User: The target is a DUF503 domain-containing protein from an Acidobacteriota bacterium, possibly just one domain of it: MRSRVVTFSFRTDVSGERQDQILNEIAGWKQIEGASHLNRDAKLGLLQRLCYAYVSHDADTDDVVRRLNEFPEIETASEPPRRHL

The starting binder is an antibody Fv: VH: DVQLQESGPSLVKPSQTLSLTCSVTGDSITNEGWSWIRKFPGNRLEYMGYVEDEEDTFYNPSLKSRISITRDTSKNQYYLDLNSVTTEDTATYYCANEDLDYWGQGTLVTVSA VL: DIVLTQSPATLSVTPGNSVSLSCRASQSVIPYFHWYQQKSHESPRLLIKYIKFRASGIPSRFRGRGRGTRFRLSINSVETEDFGMYFCQQSDIYPYTFGGGTKLEIK

The two are predicted to dock like this:
């Protein structure tokens, strides 16, 4: 049905340490199996702040997106659409 | 506690239609999308497609429009139809949820004259 | 289609030793990359979802990692129950595709 992944980005003024703290907090949510940066070593700062969360099978992905967008440190969170060739 | 079980013929003749049923228990099939996957001799896996509802399906272009995936919500079943089979369609066929988190046991289908 | 190339095709190991299996994608699929195990006469079993997150019931000796187009599955201290086929899979773009598999066998 929907992807089990939500993508989100941190704002530019959020330190790497603070980003790690928030990722650890999110990974503890009942609805989340895990969360991580997409590419911590990216040269572009935007890509470096890009993250994903693996949403539990029985969880409501829309609720996860809403909770993520409540963080002042998070610039945006969304569910990626299906992609077809 | 969701379980999937494939059923259908184990032997199909060339040029016929291969028809399989996946019976889903422990949840309603309306709650997510459902996939068919096959494994050829030699351990090659091929994703065949999914059905989410009657208007939201995907079929692998490699199957050249020979494939149809449908569902029957009243029976909690979904189906694979593969037309005009050849011996190259001999494989073990699996049903699974769309995300491939859990799979049926698989059913071997041999296409032979 | 996105091509996943697994190596080696066969990996022989004595139980108790550690191994690493490789999968390379023809383009980045991060984070939509997964590992499956298939033992003889069984269905595929999800091991690792979204690069590094173990599925429920999967022992901690299984670890996944990936960067760019290169992905690895590590098995520390292989147990006799671990022998079988391992497949990588991408779910970034339909059709989903699988690697050709690595057979893990007893040395």
């Amino acid at each position: 049905m929907r992807s089990r992944v939500v993508t989100f980005s941190f704002r530019t003024d959020v330190s790497g340490e603070r980003q790690d703290q928030i990722l650890n907090e999110i990974a503890g949510w009942k609805q989340i199996e895990g969360a991580s940066h997409l590419n911590r070593d990216a040269k572009l700062g935007l890509l470096q702040r890009l993250c994903y969360a693996y949403v539990s099978h029985d969880a409501d992905t829309d609720d996860v997106v809403r909770r993520l967008n409540e963080f002042p440190e998070i610039e945006t969170a969304s569910e990626p659409p299906r992609r077809h060739l | 506690d969701v379980q999937l079980q494939e059923s259908g013929p184990s032997l199909v003749k060339p040029s016929q239609t291969l028809s399989l049923t996946c019976s889903v228990t422990g949840d309603s099939i309306t709650n997510e999308g459902w996939s068919w996957i096959r494994k050829f001799p030699g351990n090659r896996l091929e994703y065949m497609g999914y059905v989410e509802d009657e208007e939201d399906t995907f079929y692998n272009p490699s199957l050249k429009s020979r494939i149809s995936i449908t569902r029957d919500t009243s029976k909690n079943q979904y189906y694979l139809d593969l037309n005009s089979v050849t011996t190259e369609d001999t494989a073990t066929y699996y049903c699974a949820n769309e995300d491939l988190d859990y799979w049926g046991q698989g059913t071997l289908v041999t296409v032979s004259a | 289609d996105i091509v996943l190339t697994q190596s080696p095709a066969t990996l022989s190991v004595t139980p108790g030793n550690s191994v690493s299996l490789s999968c390379r994608a023809s383009q980045s699929v991060i984070p939509y990359f997964h590992w499956y195990q298939q033992k003889s006469h069984e269905s595929p079993r999800l091991l690792i979802k979204y690069i590094k997150f173990r599925a429920s019931g999967i022992p901690s000796r299984f670890r996944g990692r990936g960067r760019g187009t290169r992905f690895r599955l590590s098995i520390n201290s292989v147990e006799t129950e671990d022998f079988g086929m391992y497949f990588c899979q991408q779910s970034d773009i339909y059709p989903y595709t699988f690697g050709g598999g690595t057979k893990l066998e007893i040395k």

How does it sit on the target?

Model: All structures and binding effects here are computed rather than measured, so they may be mistaken. Numbering runs sequentially along each chain. Binder residues carry VH or VL, and the others belong to the target.

The Fv spans a patch of strands and the neighboring loops. VL Y50 and VL F53, in CDR-L2, lie across the strands around Y52 and Y54. CDR-L3 follows the target's tail, R82 to L85, where VL D92 pairs with R83. The acidic VH E52, VH D56 and VH E98 surround R82, while VH F58 meets H84 and VH Y102 meets H57.

User: What happens with P to K at position 31 and K to V at position 52, both in VL?

Model: Predicted affinity falls sharply. In the baseline, the best design so far, VL P31 in CDR-L1 rests against L38 and Y52, and VL K52 in CDR-L2 hydrogen-bonds to S36. The variant has no reliable pose, so its contacts are unknown. Losing the rigid proline or the hydrogen bond could each matter. Neither change is kept.

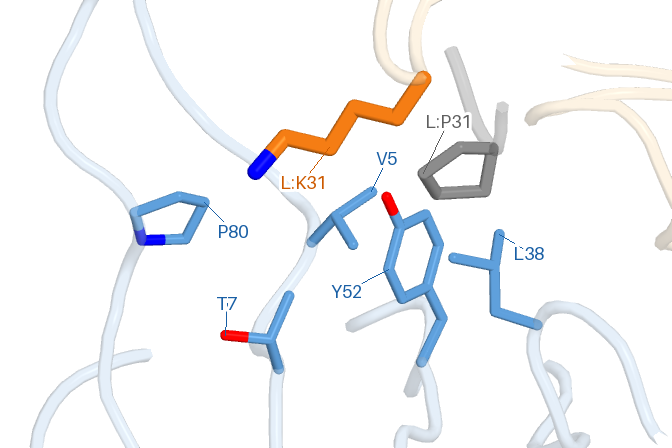
VL P to K at position 31 near target V5, L38 and Y52, with the old side chain gray, the new one orange and target residues blue. The close-ups each come from a single predicted structure, whose polar contacts are dashed; the text counts only contacts that most of the models share.

User: And E to R at VH position 52?

Model: It scores below the baseline. This CDR-H2 glutamate touches M1 and forms a salt bridge with R82. Arginine instead brings a positive charge close to R82, and VH Y50 and VL Y94 lose their packing there. Repulsion is the likely cause, and glutamate stays.

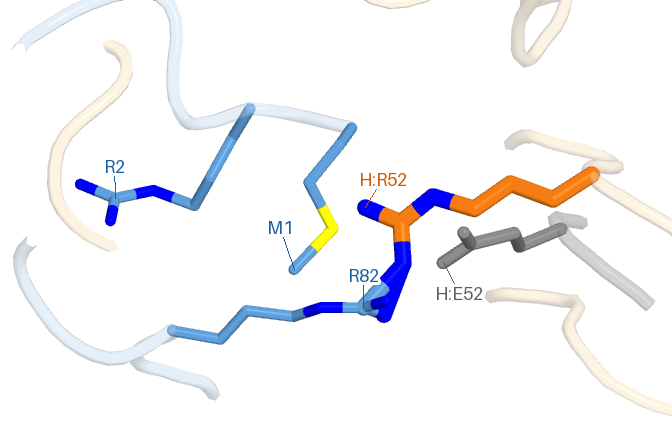
VH E to R at position 52, with target M1, R2 and R82.

User: What about F to W at VH position 58?

Model: Predicted affinity rises, and this becomes the baseline. Both rings lie against H84 from CDR-H2. The larger indole may cover the histidine more fully, though it finds no new partner.

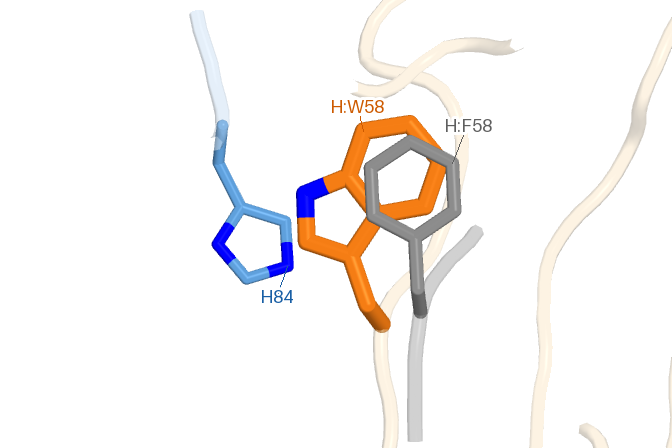
VH F to W at position 58, beside target H84.

User: How does Y to W at VH position 102 fare?

Model: It scores above the baseline and is carried forward. This CDR-H3 position leans on H57 before and after, so a broader ring may suit that histidine. Elsewhere, VH D99 picks up contact with R4, while VH Y50 gives up a hydrogen bond to R82.

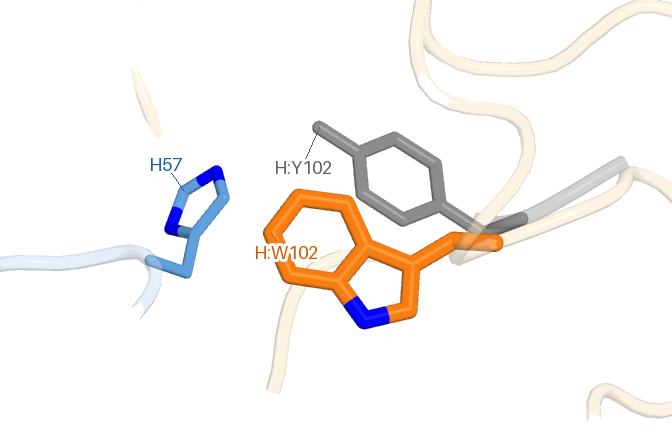
VH Y to W at position 102, beside target H57.

User: Suppose a step combines E to L at VH position 52 with Y to W at VL position 94?

Model: Predicted affinity drops steeply, so both are discarded. VH E52 bonds to the M1 backbone and pairs with R82, which leucine only grazes. VL Y94, in CDR-L3, contacts M1, R82 and H84 and makes backbone hydrogen bonds with R83 and L85. Tryptophan retains only the H84 contact. The VH D56 bridge to R82 also goes. The hold on the tail seems to loosen, but the blame cannot be divided.

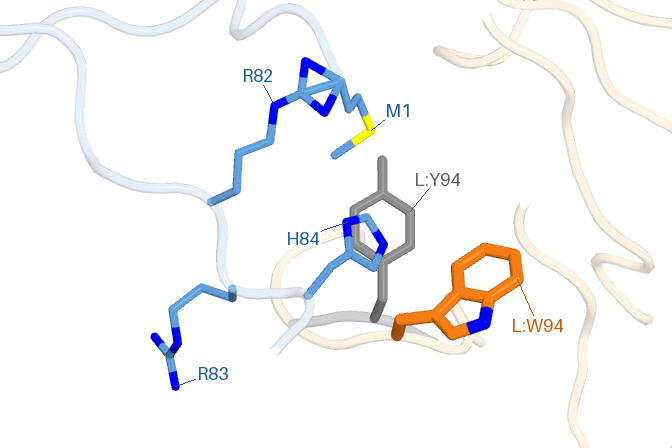
VL Y to W at position 94, with target M1, R82, R83 and H84.

User: What does E to D at VH position 98 do?

Model: Predicted affinity is essentially unchanged, and the baseline stands. The CDR-H3 glutamate touches M1 and bridges to R82, while the shorter aspartate makes no lasting contact. That direct bridge appears dispensable, perhaps because a negative charge remains nearby.

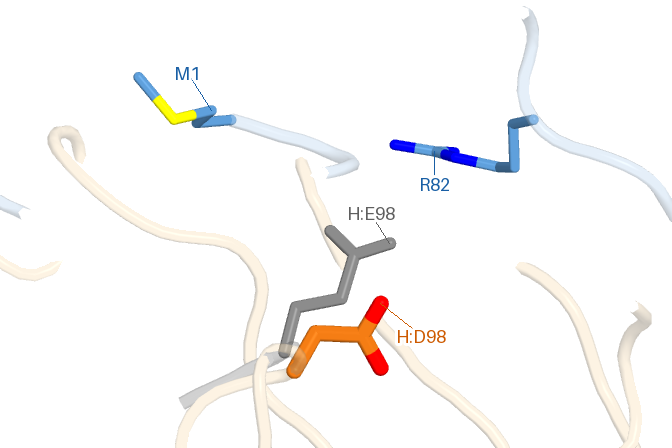
VH E to D at position 98, with target M1 and R82.

User: And Y to S at VL position 94?

Model: That scores far below the baseline and is dropped. Serine hydrogen-bonds to H84, but the tyrosine's packing and backbone bonds disappear, as does the VH E98 bridge to R82. A few new contacts elsewhere do not compensate. The ring probably holds the tail where the backbones can pair.

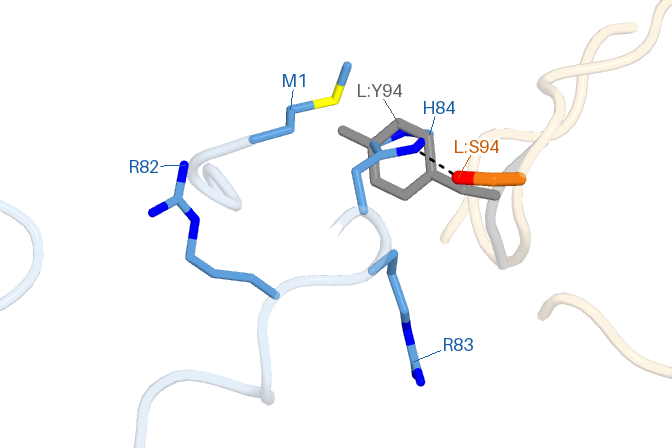
VL Y to S at position 94, with target M1, R82, R83 and H84.

User: What about E to Q at VH position 98?

Model: Predicted affinity falls, so glutamate remains. Glutamine still reaches M1 but cannot form the salt bridge, and VH E52 and VH D56 lose their bridges to R82 too. Since aspartate is tolerated, charge seems to matter more here than length.

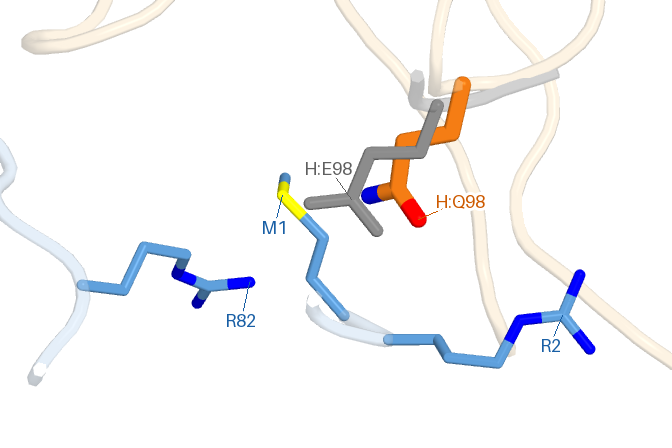
VH E to Q at position 98, with target M1, R2 and R82.

User: How about D to S at VH position 56 together with I to A at VL position 30?

Model: The pair scores above the baseline, and both are carried forward. In CDR-H2, serine replaces the salt bridge to R82 with a hydrogen bond. In CDR-L1, alanine only brushes L38, as isoleucine does. VH E98 gains contact with R2, and VL R67 a hydrogen bond to N39. Serine might ease the crowding of acids around R82, but neither change can be credited alone.

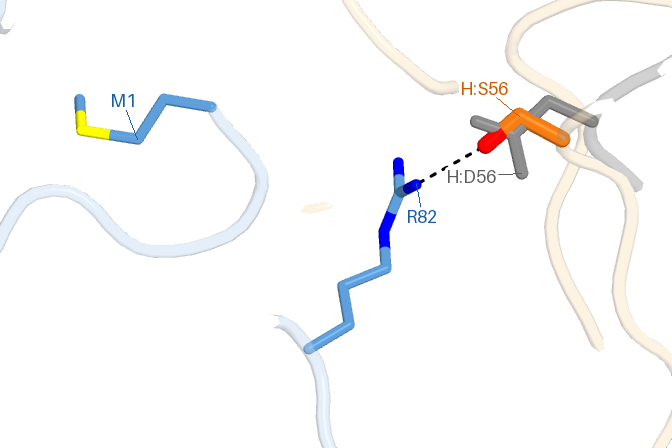
VH D to S at position 56, with target M1 and R82.

User: What does Y to S at VL position 94 do on this baseline?

Model: Predicted affinity again falls sharply, and tyrosine stays. Serine hardly reaches H84 and L85, losing the R82 packing and the backbone bonds. VH Y50 and VH W58 also let go of H84, which suggests that the tyrosine supports its neighbors' contacts.

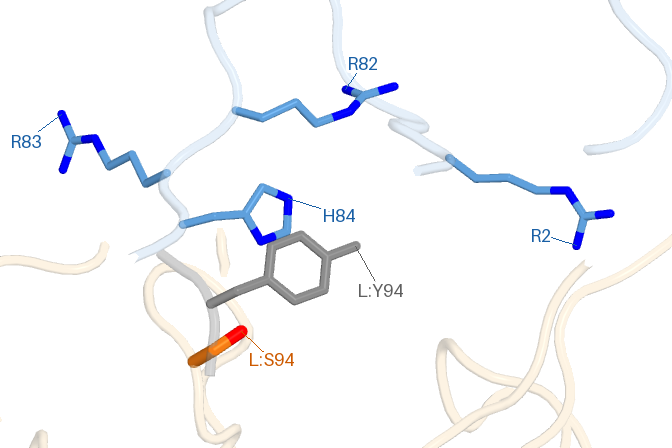
VL Y to S at position 94, with target R2, R82, R83 and H84.

User: And Y to H at VH position 50?

Model: It scores below the baseline and is set aside. This CDR-H2 tyrosine lies against R82 and hydrogen-bonds to H84. Histidine sustains neither contact, probably for lack of reach, and the VH E52 bridge to R82 is lost as well.

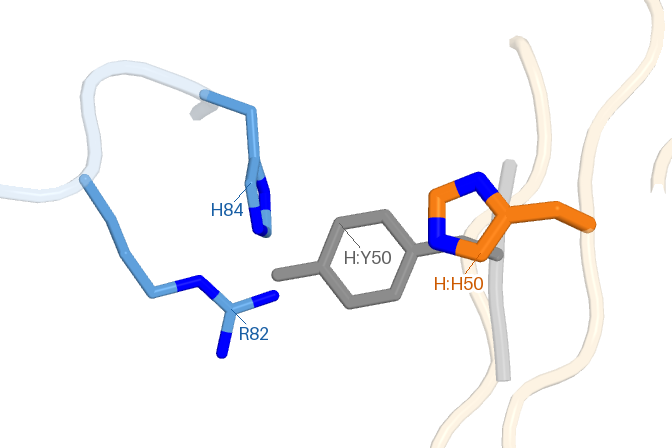
VH Y to H at position 50, with target R82 and H84.

User: What happens with D to H at VL position 92?

Model: Predicted affinity falls, so aspartate is retained. Its salt bridge from CDR-L3 to R83 gives way to a glancing contact, and VH Y50 comes off R82. A mostly neutral histidine is presumably a poorer partner for arginine.

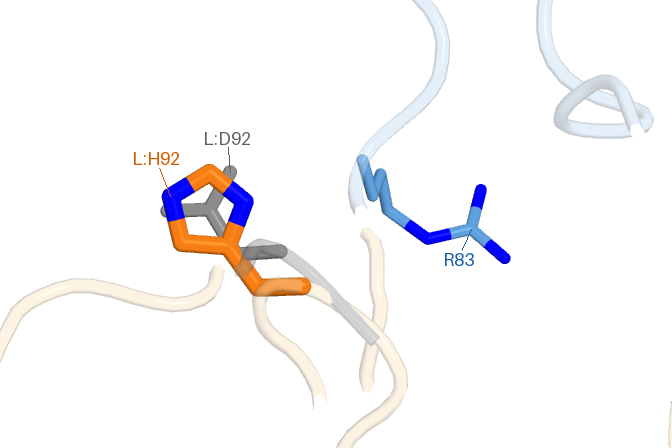
VL D to H at position 92, beside target R83.

User: What about E to G at VH position 52 with P to T at VL position 31?

Model: Together they score far below the baseline, and neither is adopted. Glycine removes the acid that pairs with R82, and threonine replaces the proline resting on L38 and Y52. No dependable pose emerges, so the new contacts and each change's share are unknown.

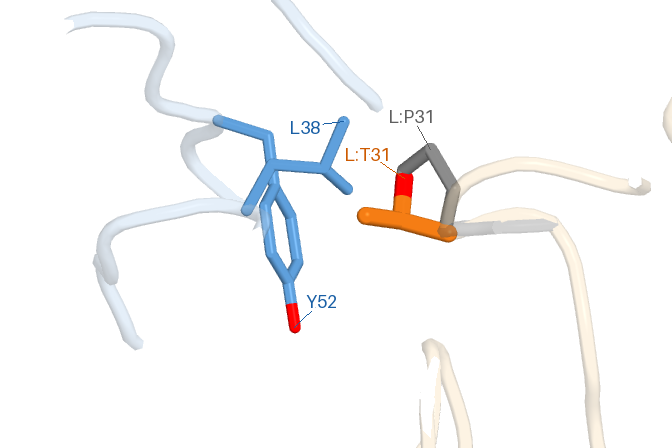
VL P to T at position 31, laid onto the earlier design's pose, with target L38 and Y52.

User: And going back, W to F at VH position 58?

Model: It scores about level with the baseline, which keeps tryptophan. Either ring meets H84, although VH E98 loses R2 and VL Y50 loses its bond to the R4 backbone. The contacts do not explain why tryptophan's earlier advantage fades here.

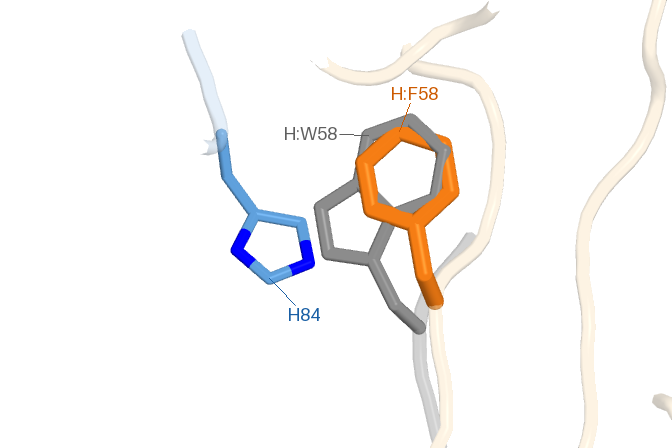
VH W to F at position 58, beside target H84.

User: How does D to E at VL position 92 fare?

Model: Predicted affinity falls, and the change is dropped. Glutamate keeps the salt bridge to R83 and adds a backbone hydrogen bond with it. However, VH Y50 loses R82 and H84, and VH W58 loses H84. The longer side chain may shift the tail, so charge alone seems insufficient.

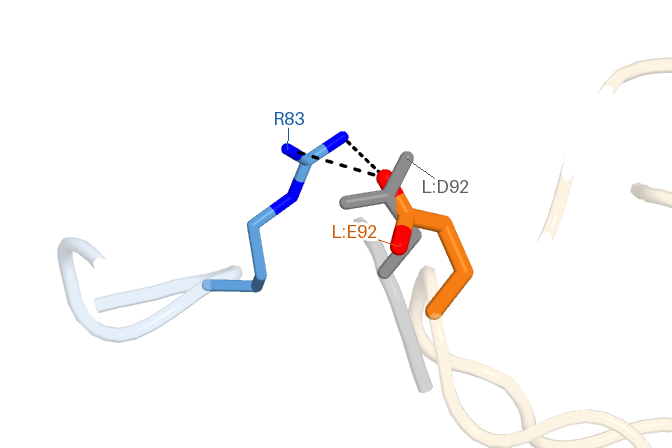
VL D to E at position 92, beside target R83.

User: What about I to W at position 51 and K to Q at position 52, both in VL?

Model: The pair lands far below the baseline and is not kept. In CDR-L2, VL I51 just skims Y52, whereas tryptophan presses against it and hydrogen-bonds to it. Glutamine keeps the lysine's bond to S36 and adds one to Y52. Yet VL Y50 loses its bond to the R4 backbone, VL R67 its bond to N39, and VH E98 its contact with R2. The loop may sit differently, but these contacts do not clearly explain so large a drop.

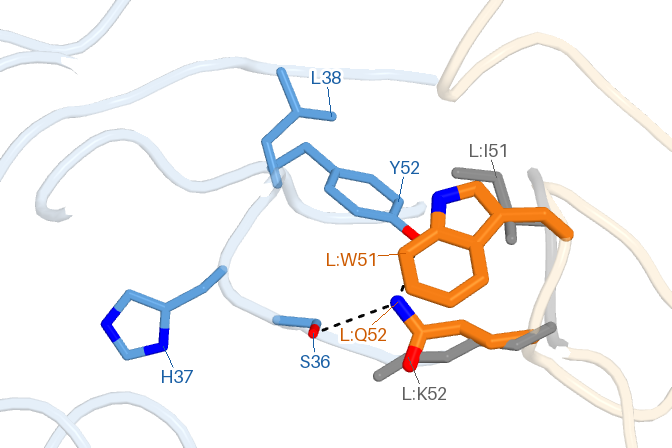
VL I to W at position 51 and K to Q at position 52, with target S36, H37, L38 and Y52.

User: And D to I at VH position 99 with F to I at VL position 53?

Model: Predicted affinity drops a long way, leaving the baseline in place. VH position 99, in CDR-H3, still touches R4 but loses its negative charge. VL F53 spreads over G34, A35, Y52 and Y54, while isoleucine meets only E33 and Y54. VL K49 gains a salt bridge to E33, but VL K52 loses its bond to S36. A flat ring probably suits these strands better, though either change could be responsible.

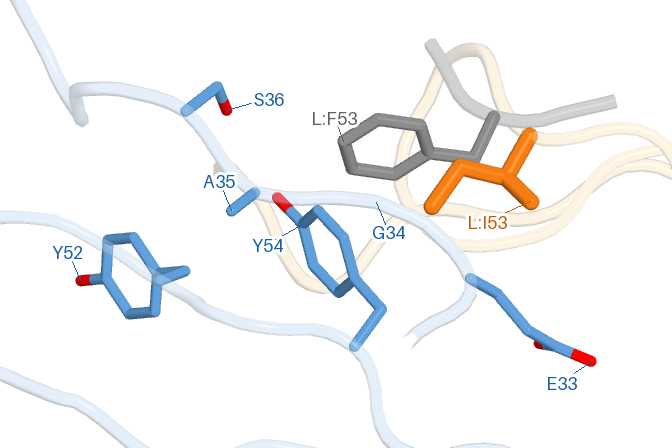
VL F to I at position 53, with target E33, G34, A35, Y52 and Y54.

User: Which design comes out best overall?

Model: The one carrying VH S56, VH W58, VH W102 and VL A30. Its predicted affinity is far above the start's, and its interface is modelled with confidence.

Its sequence is: VH: DVQLQESGPSLVKPSQTLSLTCSVTGDSITNEGWSWIRKFPGNRLEYMGYVEDEESTWYNPSLKSRISITRDTSKNQYYLDLNSVTTEDTATYYCANEDLDWWGQGTLVTVSA VL: DIVLTQSPATLSVTPGNSVSLSCRASQSVAPYFHWYQQKSHESPRLLIKYIKFRASGIPSRFRGRGRGTRFRLSINSVETEDFGMYFCQQSDIYPYTFGGGTKLEIK

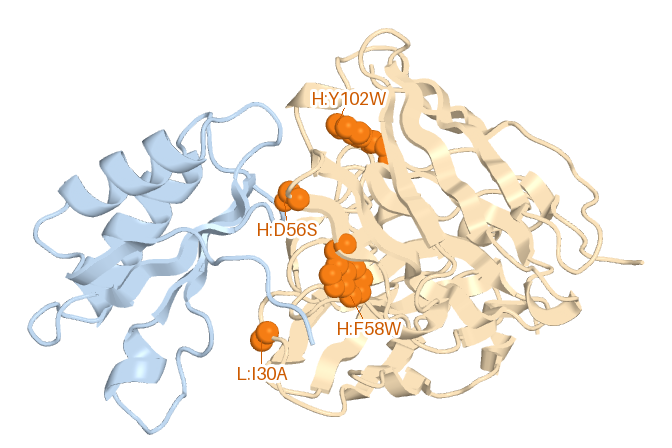
The whole final complex, with the target pale blue, the binder pale orange and side chains that differ from the start as orange spheres.

User: So what does this target want from a binder?

Model: The predictions favor a close fit around the tail, R82 to L85. That means tyrosine at VL 94 and VH 50, and a short acid at VL 92 facing R83. Near R82 they favor glutamate at VH 52 and either acid at VH 98, while serine can serve at VH 56, at least alongside VL A30.

The target's histidines take aromatic partners. Tryptophan is favored at VH 102 against H57, and either tryptophan or phenylalanine at VH 58 against H84. Across the strands, the best design keeps the rings of VL Y50 and VL F53, with VL P31 and VL K52 beside them. The evidence there is weaker, since VL Y50 is never varied and the others change only in pairs.

The predictions argue against placing a positive charge beside R82, neutralizing VH 98, shrinking either tail-binding tyrosine, or lengthening the acid at VL 92. They also discourage adding local contacts at the expense of those that hold the rest of the interface together.